# Fitting a helical minibinder to an acetyltransferase

The target is a ribosomal-protein-alanine N-acetyltransferase from Chitinophaga. The site spans several strands and their neighboring loops and helices, with exposed aromatic rings alongside charged side chains.

Target sequence: MLTLNFDPYPVLTTERLVLRKLRESDADEVFYLRSNRELMQYIPRPLQKNREDAKTLIQSNLELIQRNEAINWAITVKEEDKLIGMIGLFNVEAENLRCEVGYLLHHNWHGKGIMAEALAAVLDYGFRVLKLHSVAALIDPANIASARLLEKNNFTKDAYFKENLFYEGRFMDTIIYSLLTPFR

The binder has 64 residues and meets this surface with two helices and the loop between them.

Starting binder sequence: MTAEEIREKERKLRYLYEKAEPNFKAFLRVSRQYEPGLSEEKARAEYNRGKNEKIEILIRELES

Predicted structure:
Amino acid sequence: MLTLNFDPYPVLTTERLVLRKLRESDADEVFYLRSNRELMQYIPRPLQKNREDAKTLIQSNLELIQRNEAINWAITVKEEDKLIGMIGLFNVEAENLRCEVGYLLHHNWHGKGIMAEALAAVLDYGFRVLKLHSVAALIDPANIASARLLEKNNFTKDAYFKENLFYEGRFMDTIIYSLLTPFR
Amino acid sequence: MTAEEIREKERKLRYLYEKAEPNFKAFLRVSRQYEPGLSEEKARAEYNRGKNEKIEILIRELES
């Protein structure tokens, strides 16, 4: 049985990044990401309408972290405390030592290896510290960039579900990518 | 509209009714990757609204 404890908060540091706790002062950057149609095109959530929606999302994430139910990091570059993306571990299956990863990055930072660097750090934490057995990512097949990111980080395509998700009048497919722990 | 097109729309209508619960569960799971505090009640209201709108569209198309 998986037991999670996020106190003290697990700040992760990489070559270029600090993955830190979300704060209410991140609301403008969160709102930009979550109100952007292009960034949200593969995510079945309505675009945020205003800054208050972002503050509510931040508070909701903080409450889940406090209860040790899920964790979401603000992605920042070193020396700059501005949120440029988010990455987290969600939908925890404690009995199966398994969870899911989700992420979003400001388009100005695409093509620079930022999300791959962040993902590697989160995976190391999840496998080494949390003792996860596996991590999954559920993506839209049309999200080629995410598929390439996952494959580059050694995820394998384990399943393809046809028309299993219905959102905004459309039937959509889902690919499930999985990665097993490198630790035995 | 061809007979093939009519059968396909009828298939989608049956699918929306018969697969409502597993499709909702998929919607909830993916939604929570990005909004992990999303309540099941709110998610179901969103899902049902979209599903009911699609049903209405398909019925209208079959009646024309």

All structures and changes in binding described here are computed by a model that evaluates predicted interfaces, and none is measured. Each mutant is made from, and compared with, the best design so far, which we call the parent sequence. Replacements are always in the binder.

## The end of helix 1 and the connecting loop

In helix 1, binder R29 forms a salt bridge with target E100, lies against L138 and makes a backbone hydrogen bond to N91. Binder Q33 also touches target E100 and hydrogen-bonds to the backbone of L138. What happens when both become nonpolar in R29→M/Q33→L?

Predicted binding is reduced, and the parent sequence stays. The mutant cannot be placed reliably on the target. Losing polar partners for an acid and a backbone group is a plausible cause, but we cannot divide the blame between the two replacements.

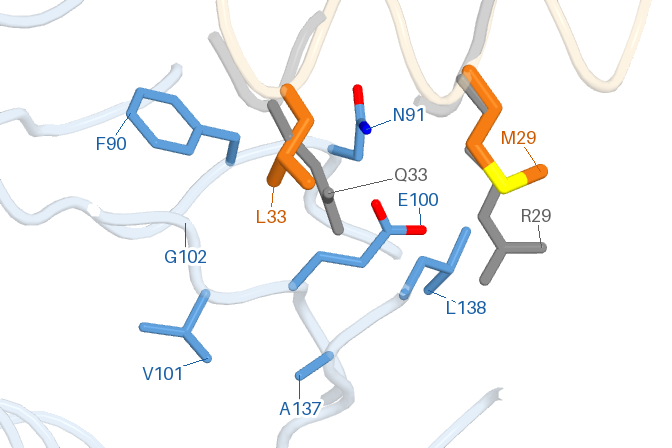
R29→M/Q33→L, with old side chains in gray, new ones in orange and target residues, including N91, E100 and L138, in blue. Here and below, any dashes link polar atoms that lie close in one sampled model; only those that persist from model to model count as bonds in the text.

In the binder's loop, P36 rests against target N61, L64 and F90. How does a long, charged side chain fare there, in P36→K?

Predicted binding is greatly reduced, and no dependable bound arrangement emerges. Proline restricts the backbone and offers a compact nonpolar ring, so lysine may both loosen the loop and suit those neighbors poorly. We keep proline.

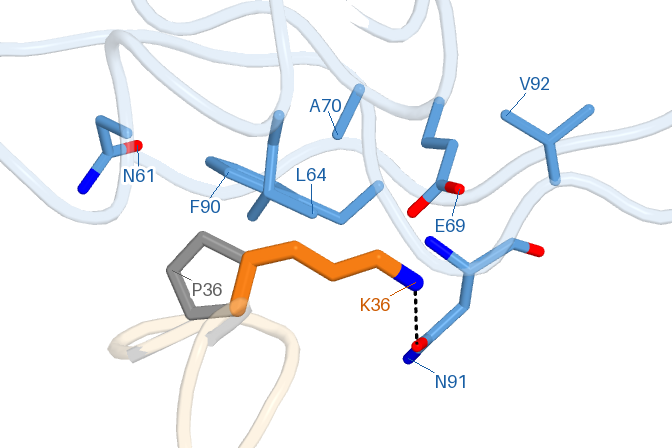
P36→K beside target N61, L64 and F90.

## Side chains along the two helices

Binder G50, in helix 2, only grazes target F166. What follows from giving it a side chain with G50→Q?

Predicted binding is improved, and this mutant becomes the parent sequence. The glutamine lies against target F166 and Y167 and hydrogen-bonds to the backbone of E168, although binder Y47 loses contact with target F166. The added reach probably helps, as may glutamine's greater preference for a helix.

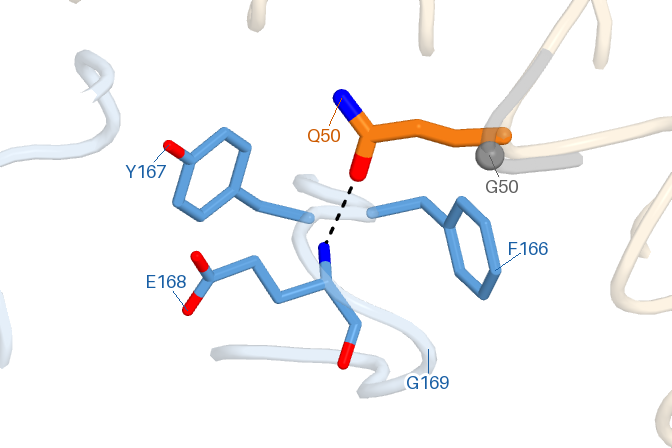
G50→Q with target F166, Y167, E168 and G169.

Back in helix 1, binder S31 touches target R45 and hydrogen-bonds to it. Arginine can also stack against aromatic rings, so what should we expect from S31→F?

The result is a large reduction in predicted binding, and serine stays. There is no trustworthy complex to inspect, but the ring may simply need more room than this position offers.

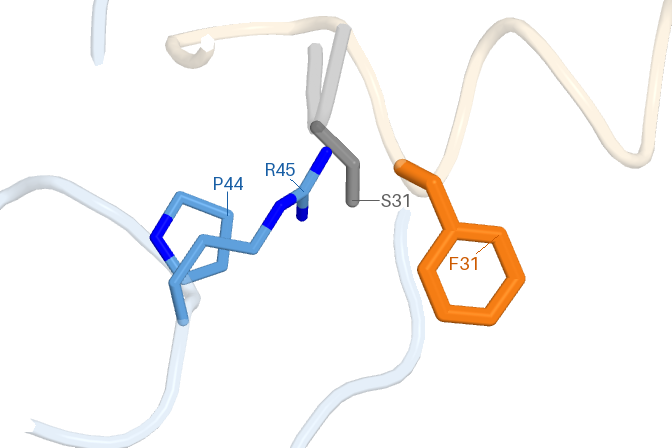
S31→F next to target P44 and R45.

Binder N23, two turns earlier in the helix, sits against target N164. What does N23→L do, exchanging an amide for a hydrocarbon of similar size?

Predicted binding is greatly improved, and leucine joins the parent sequence. It still touches target N164 and now reaches L165 and F171. Elsewhere, binder Y47 regains target F166, while binder V30 and Q33 lose their packing against target L138 and E100, respectively. The likely gain is that leucine covers nonpolar surface without the cost of taking an amide out of water.

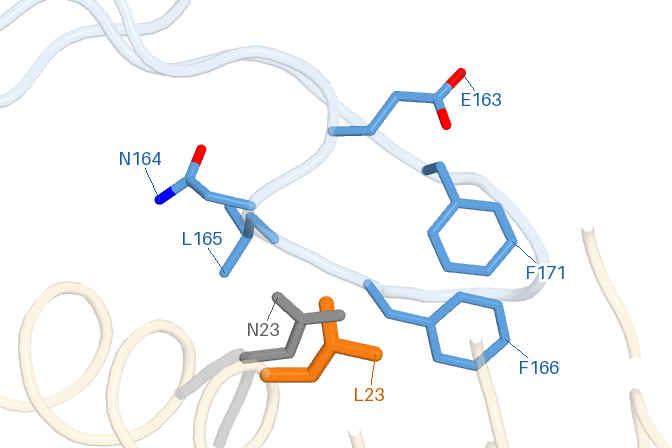
N23→L among target N164, L165 and F171.

Binder Y15 lies against target E163 and F171 and hydrogen-bonds to the backbone of E163. With that acid nearby, how does Y15→K turn out?

Here predicted binding is sharply reduced, so the mutant is set aside. Lysine touches both target residues and forms a salt bridge with E163, but the backbone hydrogen bond disappears, as does the one from binder K54 to target G169. Those losses may outweigh the salt bridge and the extra packing by binder L23, A26 and V30. A new charge pair does not guarantee a better interface.

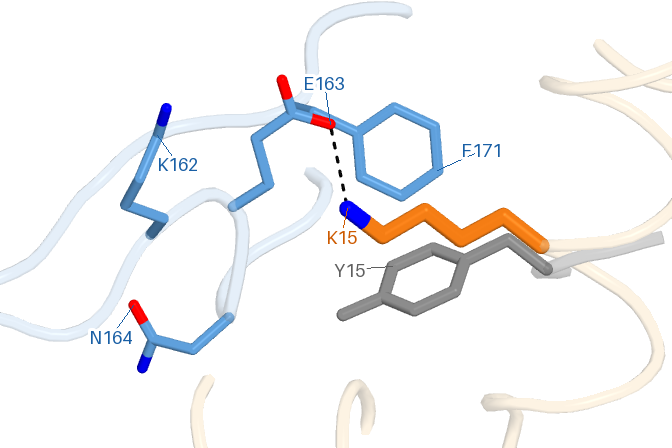
Y15→K near target E163 and F171.

Return to binder S31, still hydrogen-bonded to target R45. What if S31→D offers that arginine an opposite charge?

Predicted binding is greatly reduced, leaving the binder's placement uncertain and the parent sequence as it was. Since phenylalanine also fared badly, the position may be too confined even for a carboxylate, which is costly to strip of water.

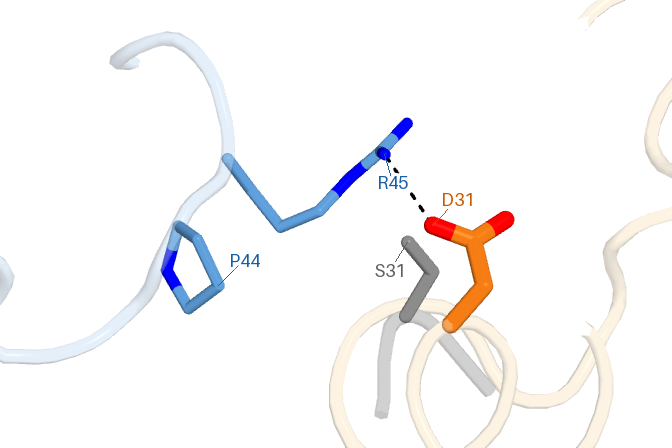
S31→D alongside target P44 and R45.

## Around the target's aromatic patch

Binder K12 leans on target F171 and has no salt bridge to the target. Does removing its charge with K12→Q matter?

It does: predicted binding is improved, and Q12 is carried forward. Glutamine touches the same ring, so the contacts do not explain the gain.

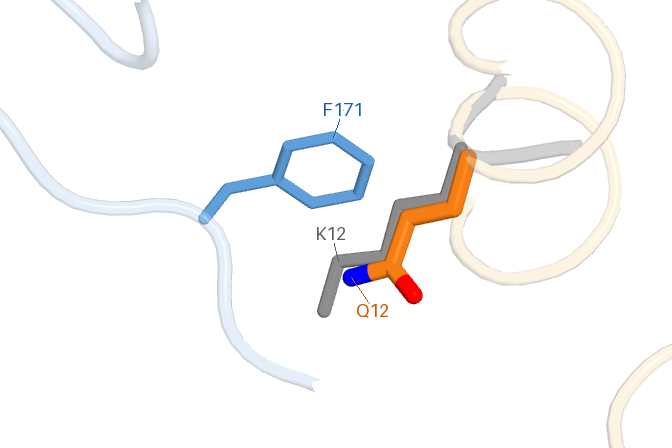
K12→Q beside target F171.

Binder Q50 at this stage touches target Y167 and hydrogen-bonds to the backbone of E168. What does a positive charge bring, in Q50→K?

Predicted binding is essentially unchanged, and we retain glutamine. Lysine trades those contacts for a salt bridge with target E168, while binder E35 and P36 lose touch with target L57 and N61, respectively. The gains and losses seem to balance, suggesting that either long, polar side chain can serve.

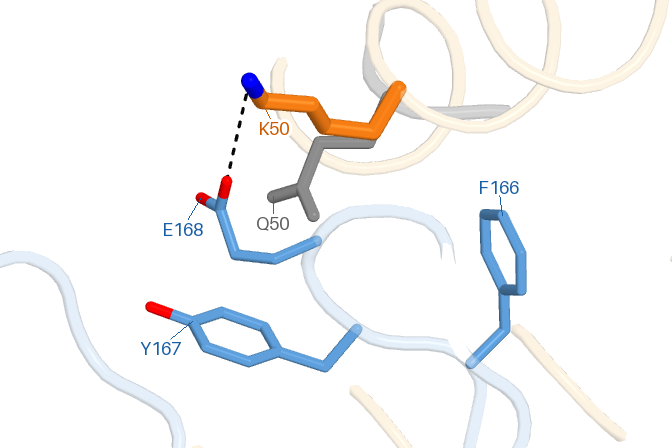
Q50→K with target F166, Y167 and E168.

## The second half of helix 1 and the loop

At the end of helix 1, binder Y34 rests against target I43, and its backbone hydrogen-bonds to target R34. What happens when Y34→G removes the side chain?

The mutant shows improved predicted binding and becomes the parent sequence. The backbone bond survives, while the contact with target I43 goes. Binder R32 now meets target N91, binder Q33 meets target F90, and binder L38 meets target R45, although binder S31 loses its hydrogen bond and packing there. Glycine can adopt backbone angles that often suit the end of a helix, which may let this region settle differently.

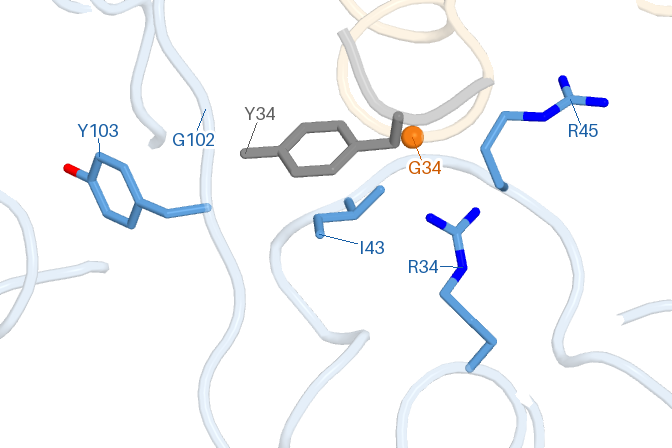
Binder Y34→G near target R34, I43 and R45.

Binder F27 lays its ring against target Y167. How does the smaller, more polar side chain of F27→T compare?

Predicted binding is reduced by a wide margin, with no convincing bound structure, so phenylalanine remains. Threonine probably cannot reach far enough to replace the aromatic contact, and its branching close to the backbone is less suited to a helix.

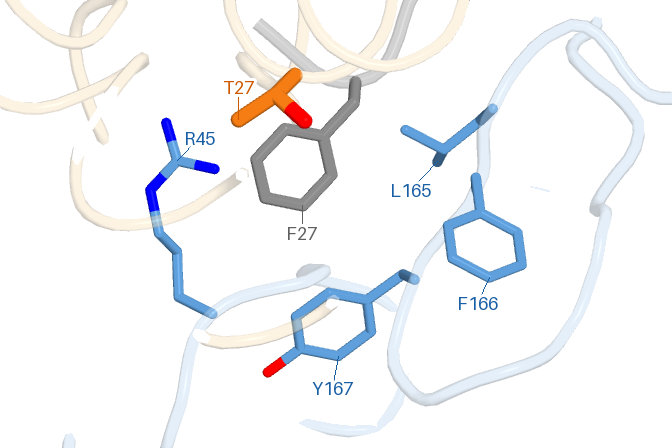
F27→T with target L165, F166 and Y167.

In the loop, binder E35 forms a salt bridge with target R45 and touches L57, while binder L38 lies against the same arginine. What do you expect from E35→Y/L38→K?

This pair greatly reduces predicted binding and is dropped. The mutant's contacts cannot be assigned reliably. Removing an acid and adding a positive charge beside an arginine could well be unfavorable, though neither replacement is tested alone.

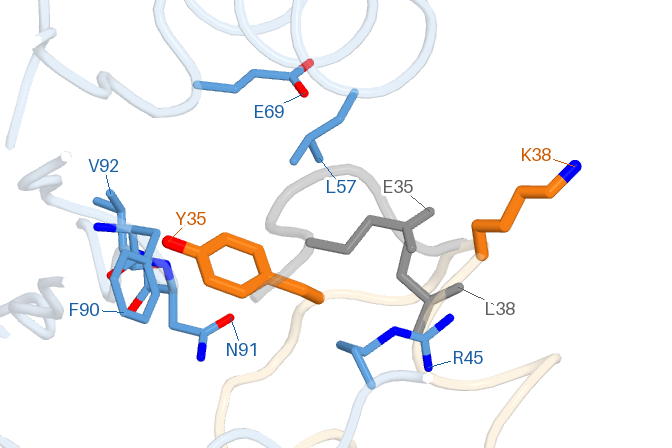
E35→Y/L38→K laid onto the parent sequence's pose, with target R45, L57 and F90.

Binder S31 now only brushes target P44 and R45. What does the longer reach of S31→R achieve?

Predicted binding is strongly reduced, and serine is kept. The new arginine touches target R45 and makes a backbone hydrogen bond to it, but brings two positive charges together. Despite some new packing elsewhere, binder L23 loses target F171, binder R32 loses target N91, and binder G34 loses its bond to target R34. Repulsion may contribute, but limited room better accounts for aromatic, acidic and basic replacements all faring badly.

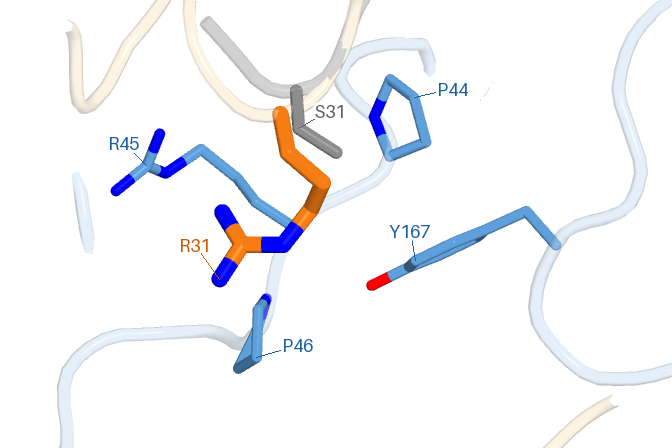
S31→R among target P44, R45, P46 and Y167.

Binder R29 still pairs with target E100, lies against L138 and makes its backbone hydrogen bond to N91. What happens with R29→V, leaving binder Q33 in place?

We see a large reduction in predicted binding and no well-defined complex, so arginine stays. Like the earlier methionine, valine cannot form the salt bridge, which suggests that a long, positive side chain matters here.

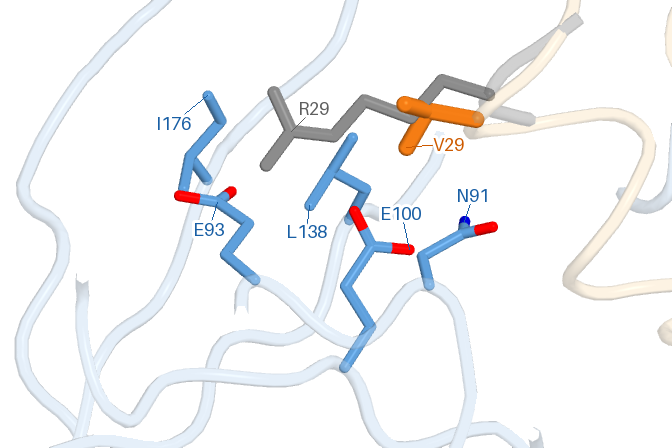
R29→V near target N91, E100 and L138.

## The flanks of the interface

Binder Y15 still touches target E163 and F171 and bonds to the backbone of E163, while binder Y47 rests against target F166. How does Y15→K/Y47→F fare in the present parent sequence?

Predicted binding is improved, and both replacements are carried forward. Binder K15 touches the same target residues and now makes both the salt bridge and the backbone hydrogen bond to E163. Binder F47 stays against target F166. Binder A26 gains target L165, and binder R29 comes near the like-charged target R98.

Keeping the backbone bonds from binder positions 15 and 54 may explain the contrast with the earlier lysine mutant. We cannot credit Y47→F alone, because the parent sequence has also acquired Q12 and G34 since then.

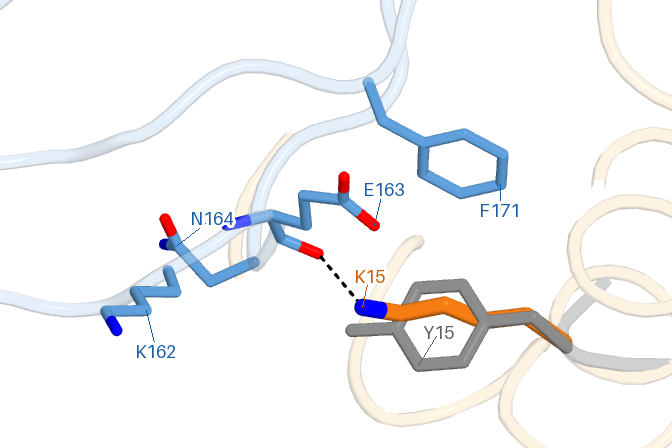
Y15→K with target K162, E163, N164 and F171.

Binder R32 lies against target N91, with no salt bridge to the target. What does the shorter, neutral side chain of R32→Q do?

Predicted binding is reduced, so we keep arginine. Glutamine only skims target F90 and N91. The lost reach probably costs more than is gained from a new contact between binder A26 and target N164.

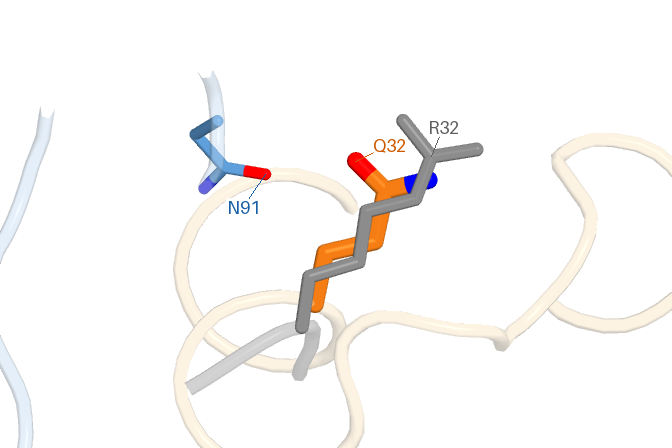
R32→Q beside target N91.

In helix 2, binder K54 touches target F166 and G169 and hydrogen-bonds to the backbone of G169. What is the effect of K54→Q?

It leaves predicted binding about unchanged, and lysine stays. Glutamine keeps the packing without the hydrogen bond, suggesting that this bond alone contributes little in this setting.

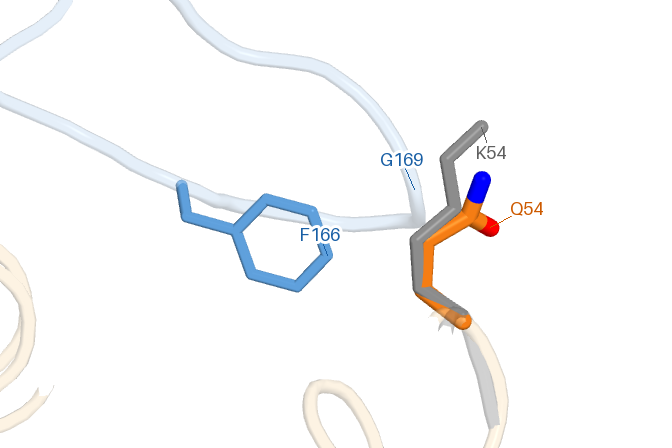
K54→Q next to target F166 and G169.

## What the target wants from a binder

The best design carries K12→Q/Y15→K/N23→L/Y34→G/Y47→F/G50→Q, and its predicted binding is greatly improved over the start, with a confidently modelled interface.

Final binder sequence: MTAEEIREKERQLRKLYEKAEPLFKAFLRVSRQGEPGLSEEKARAEFNRQKNEKIEILIRELES

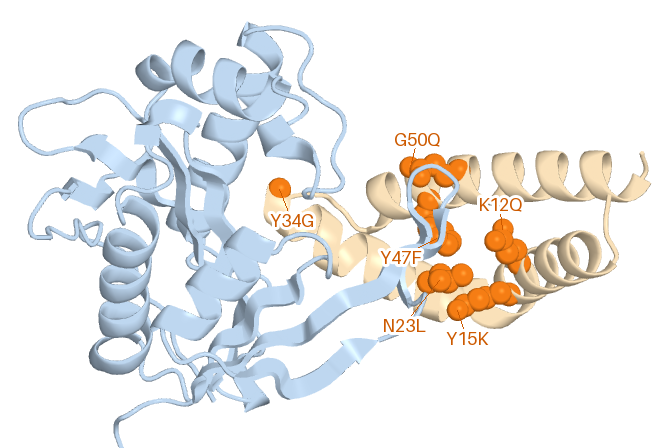
The whole final complex, with the target in pale blue, the binder in pale orange and side chains that differ from the start as orange spheres.

The predictions favor nonpolar cover for target L165, F166, Y167 and F171. Leucine at binder position 23 and phenylalanine at 27 have the clearest support, with binder L16 and F47 touching the same patch. Around its edge, they favor glutamine at binder position 12 and accept glutamine or lysine at 50 and 54. Lysine at 15 is favored only in the later background that includes F47, where it keeps the backbone bond to target E163.

Elsewhere, the predictions favor arginine at binder position 29 facing target E100, and at 32 reaching target N91. Around the binder's turn, they favor a small serine at 31, glycine at 34 and proline at 36, with E35 and L38 kept together beside target R45.

The changes to avoid are larger or charged side chains at binder position 31, shorter ones at 27, 29 or 32, lysine in place of the loop proline, and a shift toward positive charge beside target R45.